Scientist: The target is a DUF721 domain-containing protein from Hydrocarboniphaga, possibly just one domain of it: MHDDAVSLIGTLRQQPHPLRDLIERAERISALDNALRQWTQEPWFQSIRLANIRGDTVVLFASNAAALVPLRYRQQELLSFLRDSLKLSCTRLETKVRLSVNRRFTRV

The starting design is a 79-residue minibinder: SDEEREKAIIESLDKIDDPQEALNYKLEVIKSPEVKLTKRGKEAILKSFARVFKKNGIAFAGLRKFLLKLFKEKDEANQ

The two are predicted to dock like this:
Amino acid sequence: MHDDAVSLIGTLRQQPHPLRDLIERAERISALDNALRQWTQEPWFQSIRLANIRGDTVVLFASNAAALVPLRYRQQELLSFLRDSLKLSCTRLETKVRLSVNRRFTRV
Amino acid sequence: SDEEREKAIIESLDKIDDPQEALNYKLEVIKSPEVKLTKRGKEAILKSFARVFKKNGIAFAGLRKFLLKLFKEKDEANQ
């Protein structure tokens, strides 16, 4: 009955450090990816997901190679958005093509 | 179709070897309301986690219980 998400999250935060750290980062990355959906409404961006942040590098997955063309042309705009709106200390984007489910906009 | 989406997800699982990227991708799949997972898909996700975490020296047992709970919550939400 009371196995809600809050109780489960508390249980996960009691895990050993390496696993707990991965889970906390995954939650942060997911939240940032949701916020990243506000940058543009262009359809090609639905193929782009935030996959990781490594130091000054933001790692993106593209579900198809066609999305890499508009992404490349607008790379500096995206980096500015990441820095100014999402407050990330990033200077580089790294993109990898991964067959995956396309991201859909979710607005709350 | 739901079956084609699940097959594409399962095929993608084998291509992600970084444990942070694997966790992020798989959690997104589980949490996505438009993605419906069969028992086979759930088993494939669990096996992929076990493979990636074992390769990187990260214990999986605690995460397995968490994932099973998420699968149950997803099924209830997708009724």

How does it sit on the target?

Colleague: The model cannot place it with confidence. Every structure here, and every gain, loss or lack of change, is a computed estimate rather than a measurement.

Scientist: With that as the baseline, what about isoleucine in place of Lys69, in the binder's fourth helix?

Colleague: Lys69 has no contacts we can trust yet. The replacement is predicted to be neutral, and the mutant still has no reliable placement.

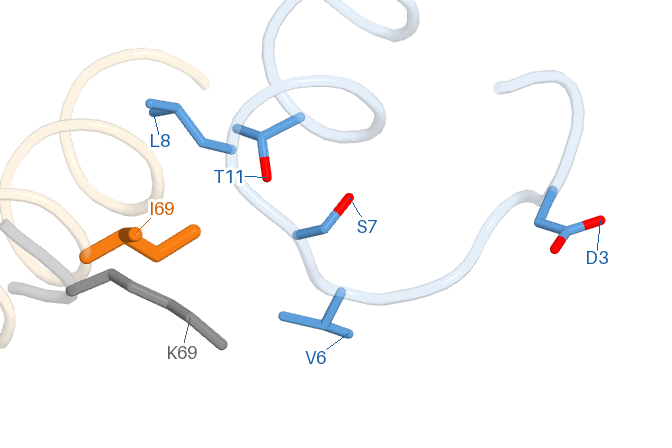
Isoleucine in place of Lys69 near the target's Leu8 and Thr11, with the old side chain gray, the new orange and target residues blue. Dashes in these pictures mark polar contacts in a single prediction; the text goes by what most predictions agree on, which may be fewer bonds.

Scientist: Take histidine in place of Pro19, leucine in place of Tyr25 and arginine in place of Glu28, all in the second helix, plus glutamate in place of Phe53 in the third.

Colleague: This mutant ranks worse. Neither design docks convincingly, so contacts cannot explain why.

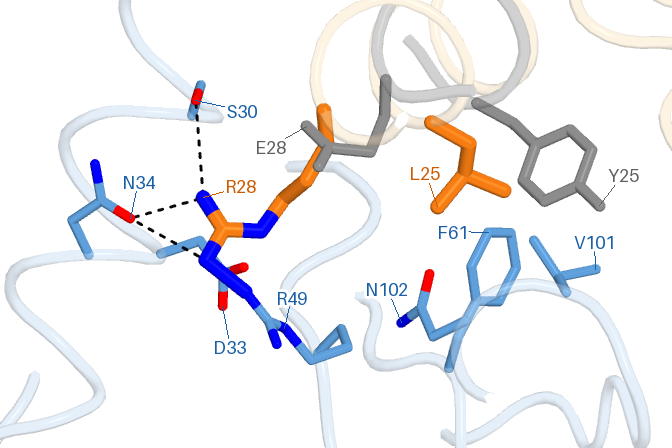
Arginine in place of Glu28 and leucine in place of Tyr25, with the target's Arg49, Phe61 and Val101.

Scientist: And aspartate in place of Gln20, glutamate in place of Asn24 and tyrosine in place of Lys69?

Colleague: By the model, that is less likely to bind. The placement remains uncertain, and the starting design stays the baseline.

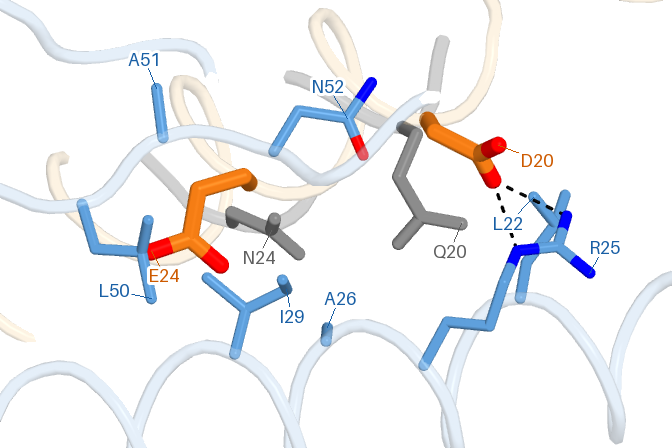
Aspartate in place of Gln20 and glutamate in place of Asn24, with the target's Arg25, Ile29 and Asn52.

Scientist: What does aspartate in place of Gly62, in the fourth helix, do?

Colleague: It is predicted to improve binding and becomes the baseline. A credible pose appears, with Asp62 against the target's Gln15. Glycine is a poor helix former, so aspartate may steady this helix as well as adding a contact.

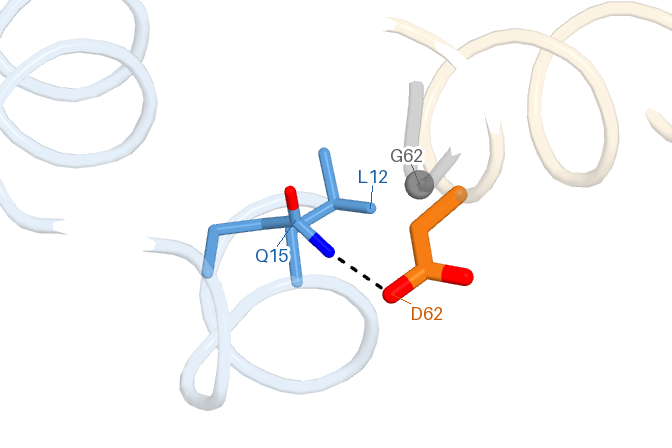
Aspartate in place of Gly62, with the target's Leu12 and Gln15.

Scientist: Consider leucine in place of Arg5, valine in place of Ile9 and phenylalanine in place of Leu23.

Colleague: Arg5 and Ile9, in the first helix, only graze the target's Val101 and Ser100, while Leu23 rests on its Leu22, Ile23 and Ala26. The mutant ranks better, and all three carry forward. Phe23 also reaches the target's Leu19, Val9 makes only glancing contact and Leu5 nothing lasting. The pose shifts, and the binder's Asp18 and Glu21 gain hydrogen bonds to the target's Asn52. The larger ring plausibly fills the hydrophobic patch better, though its share is not isolated.

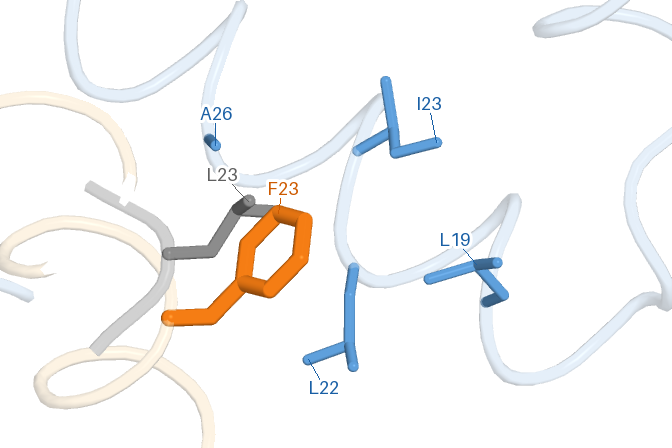
Phenylalanine in place of Leu23, with the target's Leu19, Leu22, Ile23 and Ala26.

Scientist: What about asparagine in place of Asp14, leucine in place of Phe23, threonine in place of Asn24 and lysine in place of Leu46?

Colleague: Phe23 covers that patch and Asn24 touches the target's Ala26; the other two have no stable partner. The set is predicted to be deleterious. Thr24 hydrogen-bonds to the backbone of the target's Ala51, but Leu23 misses Leu19, and the binder loses its hydrogen bonds to Asn52 and the Val101 backbone. Those losses may outweigh the gain.

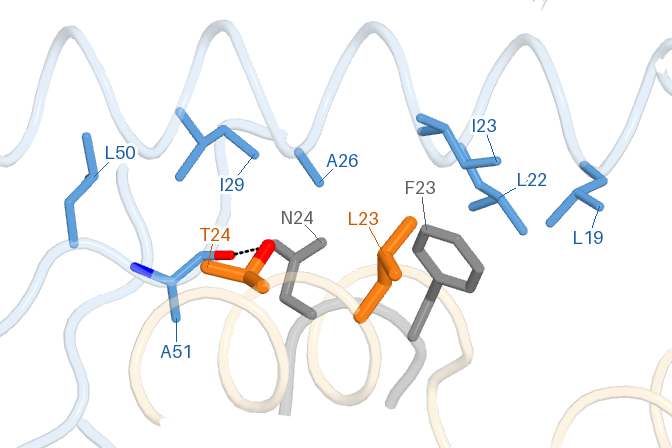
Leucine in place of Phe23 and threonine in place of Asn24, with the target's Leu19, Leu22 and Ala51.

Scientist: And lysine in place of Glu34, in a loop?

Colleague: Glu34 lies against the target's Arg103. Predicted binding is about unchanged, so the baseline stands. Lys34 hydrogen-bonds to the backbone of the target's Asn102, and the binder's Glu28 gains a salt bridge to Arg49. This loop position seems to tolerate either charge.

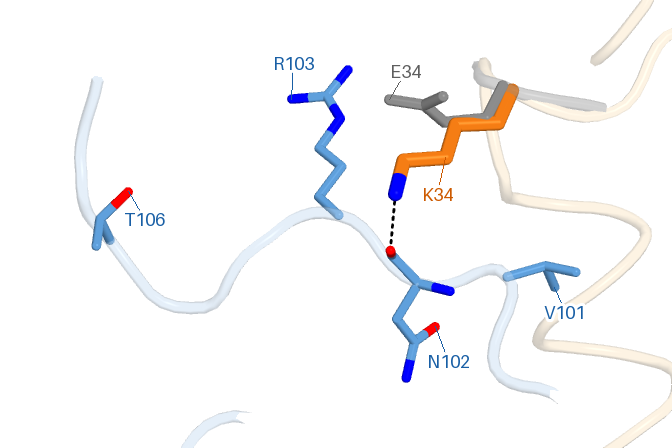
Lysine in place of Glu34, with the target's Asn102 and Arg103.

Scientist: How does asparagine in place of Glu21 fare?

Colleague: Glu21, in the second helix, hydrogen-bonds to the target's Asn52 and forms salt bridges with its Arg54 and Lys96. The mutant is far less likely to bind, by the model, and loses any dependable pose. Asparagine is shorter and uncharged, so it presumably cannot hold that basic pair.

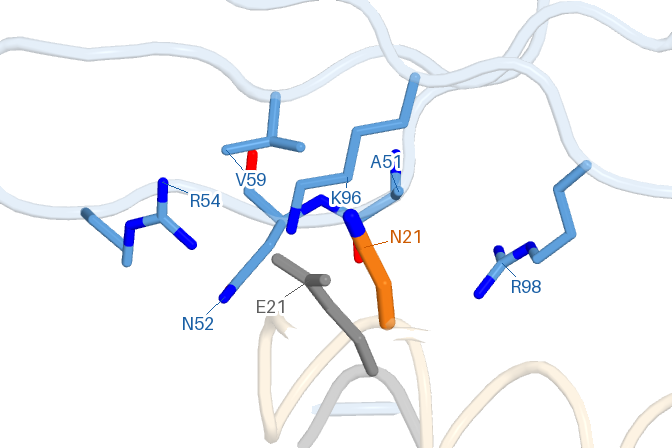
Asparagine in place of Glu21, overlaid on the baseline's pose, with the target's Asn52, Arg54 and Lys96.

Scientist: Suppose we combine phenylalanine in place of Lys26, lysine in place of Glu34 and leucine in place of Phe66.

Colleague: Lys26 makes no lasting contact, Glu34 meets the target's Arg103, and Phe66, in the fourth helix, sits on its Leu12, Leu19 and Ile23. This mutant is predicted to bind much more tightly and is the new baseline. Leu66 lies against the target's Leu12, Gln15 and Leu19, and the binder's Tyr25 gains contact with Phe61. Neither Phe26 nor Lys34 holds the target. Since Lys34 alone is neutral, a better fit from the smaller Leu66 or internal packing by Phe26 seems likelier, but they cannot be separated.

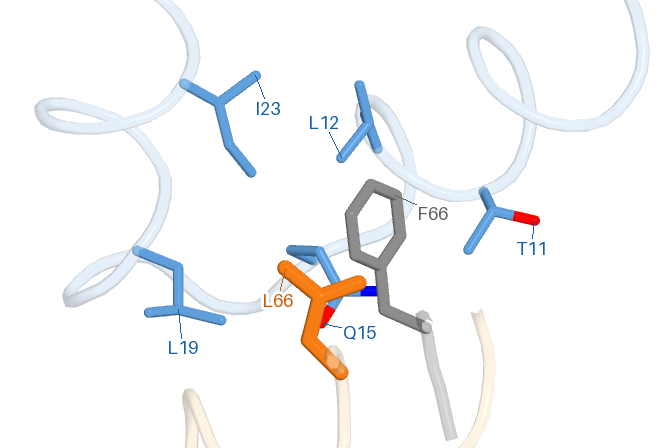
Leucine in place of Phe66, with the target's Leu12, Gln15, Leu19 and Ile23.

Scientist: What of phenylalanine in place of Ile16, lysine in place of Leu63 and proline in place of Ala77?

Colleague: Ile16, in a loop, touches the target's Phe61 and Arg98, Leu63 its Leu19, and Ala77 nothing steadily. The mutant ranks far worse and can no longer be placed reliably. Crowding by the ring, a charge on a hydrophobic contact or proline in a helix could each be responsible.

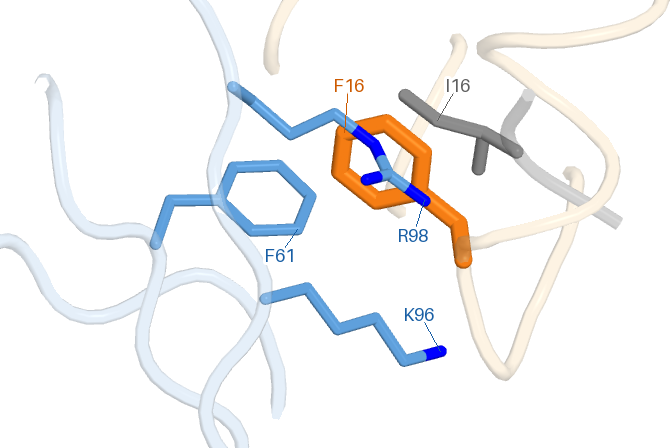
Phenylalanine in place of Ile16, overlaid on the baseline's pose, with the target's Phe61, Lys96 and Arg98.

Scientist: Histidine in place of Asp2?

Colleague: Asp2 begins the first helix, away from the target. The replacement is predicted to be neutral, probably because histidine is just as remote.

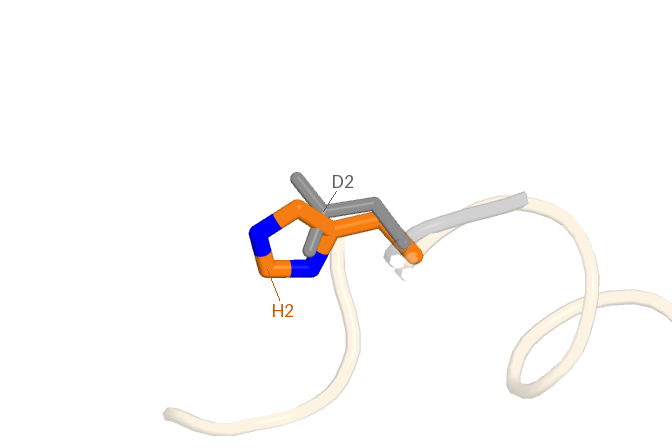
Histidine in place of Asp2, with no target residue near enough to draw.

Scientist: And leucine in place of Ala59?

Colleague: That loop alanine has no regular target partner. The mutant ranks about level with the baseline. Leu59 finds no partner either, and a new contact between the binder's Pro33 and the target's Arg103 apparently adds little.

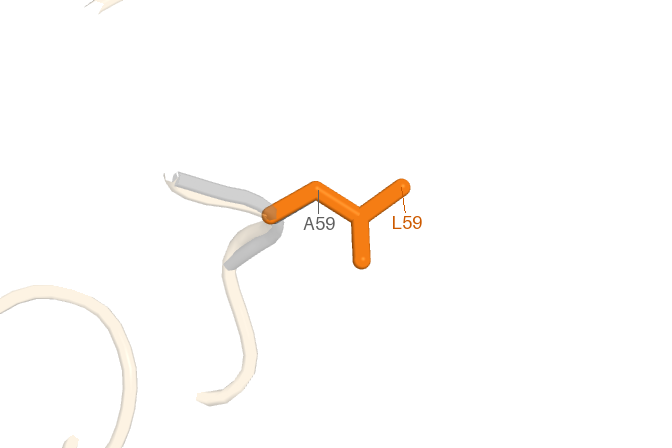
Leucine in place of Ala59, with no target residue within drawing range.

Scientist: What happens with serine in place of Pro19?

Colleague: Pro19 just brushes the target's Leu22. Predicted binding hardly moves. Ser19 lets go of the target, suggesting that this light contact matters little.

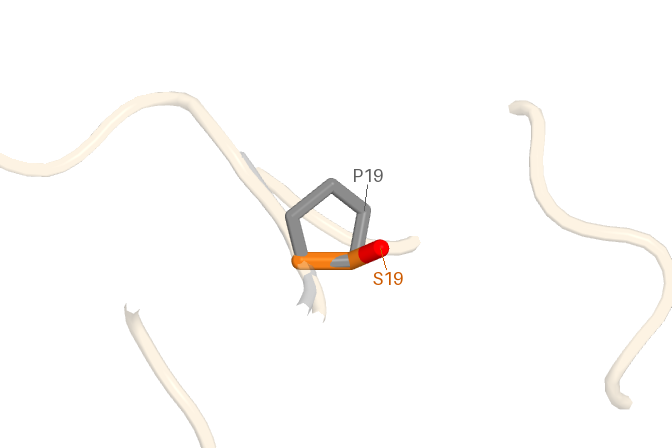
Serine in place of Pro19, with no target residue close enough to show.

Scientist: How about glutamate in place of Ala8, tyrosine in place of Lys15 and arginine in place of Phe53?

Colleague: Ala8 and Phe53 skim the target's Leu99 and Leu22, respectively. Lys15 leans on its Arg98 and bonds to it through the backbone. Together the replacements are predicted to impair binding. Tyr15 keeps the bond but not the packing, Arg53 leaves the target, and the binder's Ser12 loses a hydrogen bond to the Leu99 backbone. Both mutants that put a charge at binder position 53 rank worse, hinting that Phe53 supports the fold, though neither isolates it.

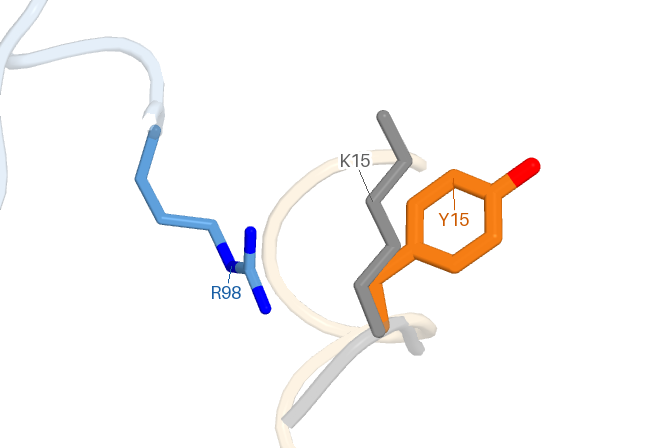
Tyrosine in place of Lys15, with the target's Arg98.

Scientist: Take threonine in place of Ser12, valine in place of Asn24, valine in place of Lys31 and leucine in place of Ala77.

Colleague: Ser12 and Asn24 hydrogen-bond to the target's backbone at Leu99 and Ala51, and Asn24 also touches Ala26. Lys31 rests on the target's Leu8, while Ala77 is clear of the interface. The combination is predicted to be beneficial and becomes the baseline. Thr12 now lies against the target's Arg98, Val24 meets its Ile29, and Val31 only grazes Leu8. The binder's Glu21 and Tyr25 gain contacts with Phe61 and Arg98, respectively. Added packing may more than repay the lost hydrogen bonds, but no single replacement can take the credit.

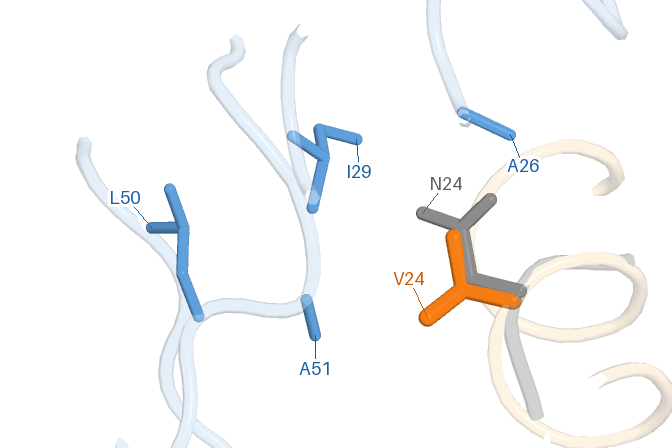
Valine in place of Asn24, with the target's Ala26, Ile29 and Ala51.

Scientist: And asparagine in place of Phe23?

Colleague: The ring sits on the target's Leu22, Ile23 and Ala26. Without it, the binder is predicted to bind far more weakly. Asn23 scarcely reaches Leu22, and the binder's Gln20 and Tyr25 lose contacts too. A small polar side chain probably leaves the patch unfilled and loosens the second helix's seating.

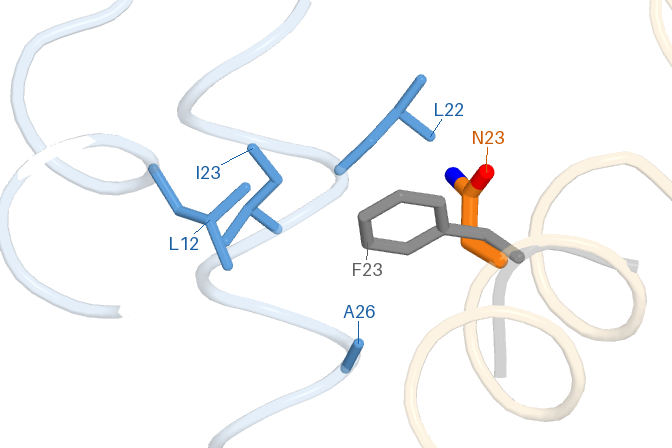
Asparagine in place of Phe23, with the target's Leu22, Ile23 and Ala26.

Scientist: What does leucine in place of Ala59 do on this baseline?

Colleague: Ala59 still has no steady partner, and the replacement is again predicted to be neutral. Leu59 now reaches the target's Pro18 and Leu19, but the binder's Glu21 loses its hydrogen bond to Asn52, so the changes may cancel.

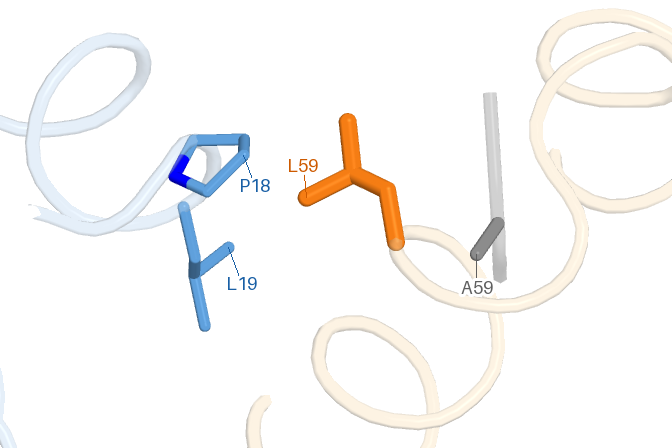
Leucine in place of Ala59, with the old binder overlaid on the new pose beside the target's Pro18 and Leu19.

Scientist: And glycine in place of Ala8, asparagine in place of Asp18 and leucine in place of Ala59 together?

Colleague: Ala8 grazes the target's Leu99, Asp18 hydrogen-bonds to its Asn52, and Ala59 stays clear. The mutant ranks about the same and is not kept. Asn18 preserves the bond, so charge seems dispensable there. Leu59 again touches the target's Pro18 and Leu19, perhaps offset by the binder's Glu21 losing its salt bridge to Lys96.

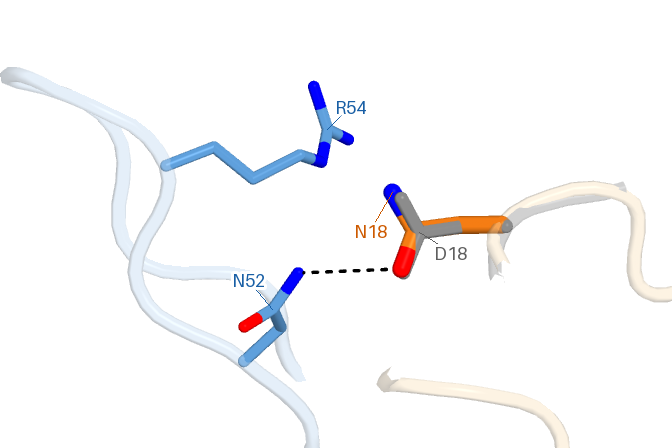
Asparagine in place of Asp18, with the target's Asn52 and Arg54.

Scientist: Which design is best overall?

Colleague: The baseline that gains Thr12, Val24, Val31 and Leu77, on top of Asp62, Leu5, Val9, Phe23, Phe26, Lys34 and Leu66. It ranks far better than the start, with a confidently predicted interface: SDEELEKAVIETLDKIDDPQEAFVYFLEVIVSPKVKLTKRGKEAILKSFARVFKKNGIAFADLRKLLLKLFKEKDELNQ

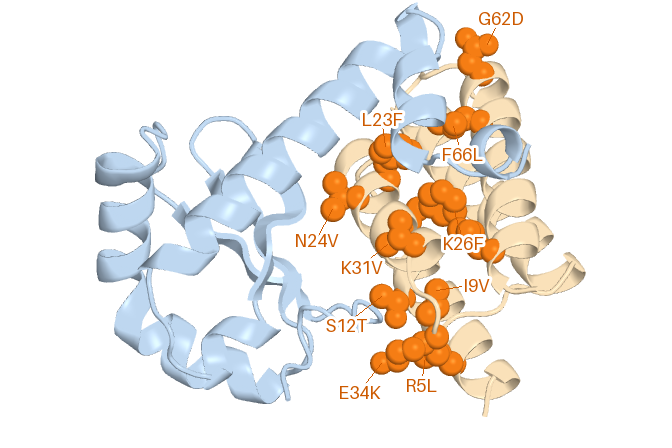
The final complex, with the target pale blue, the binder pale orange and side chains that differ from the start as orange spheres.

Scientist: So what does this target want from a binder?

Colleague: The predictions favor a second helix with a large hydrophobic residue at binder position 23, against the target's Leu22, Ile23 and Ala26, and glutamate at 21, facing its Asn52, Arg54 and Lys96. Those have the clearest evidence. Around them, the modelled binder uses a hydrogen-bonding side chain at 18 for Asn52, Val24 for Ile29, Tyr25 for Phe61 and Arg98, and Glu28 for Arg49.

In the fourth helix, they favor aspartate over glycine at 62, with leucines at 63, 66 and 70 covering the target's Leu19, Leu12 and Leu8. They argue against a small polar residue at 23 or losing the long acidic side chain at 21 and, less certainly, against charges at 53 or 63, a ring at 16 or proline at 77. The replacements at binder positions 2, 19, 34 and 59 make little predicted difference on their own.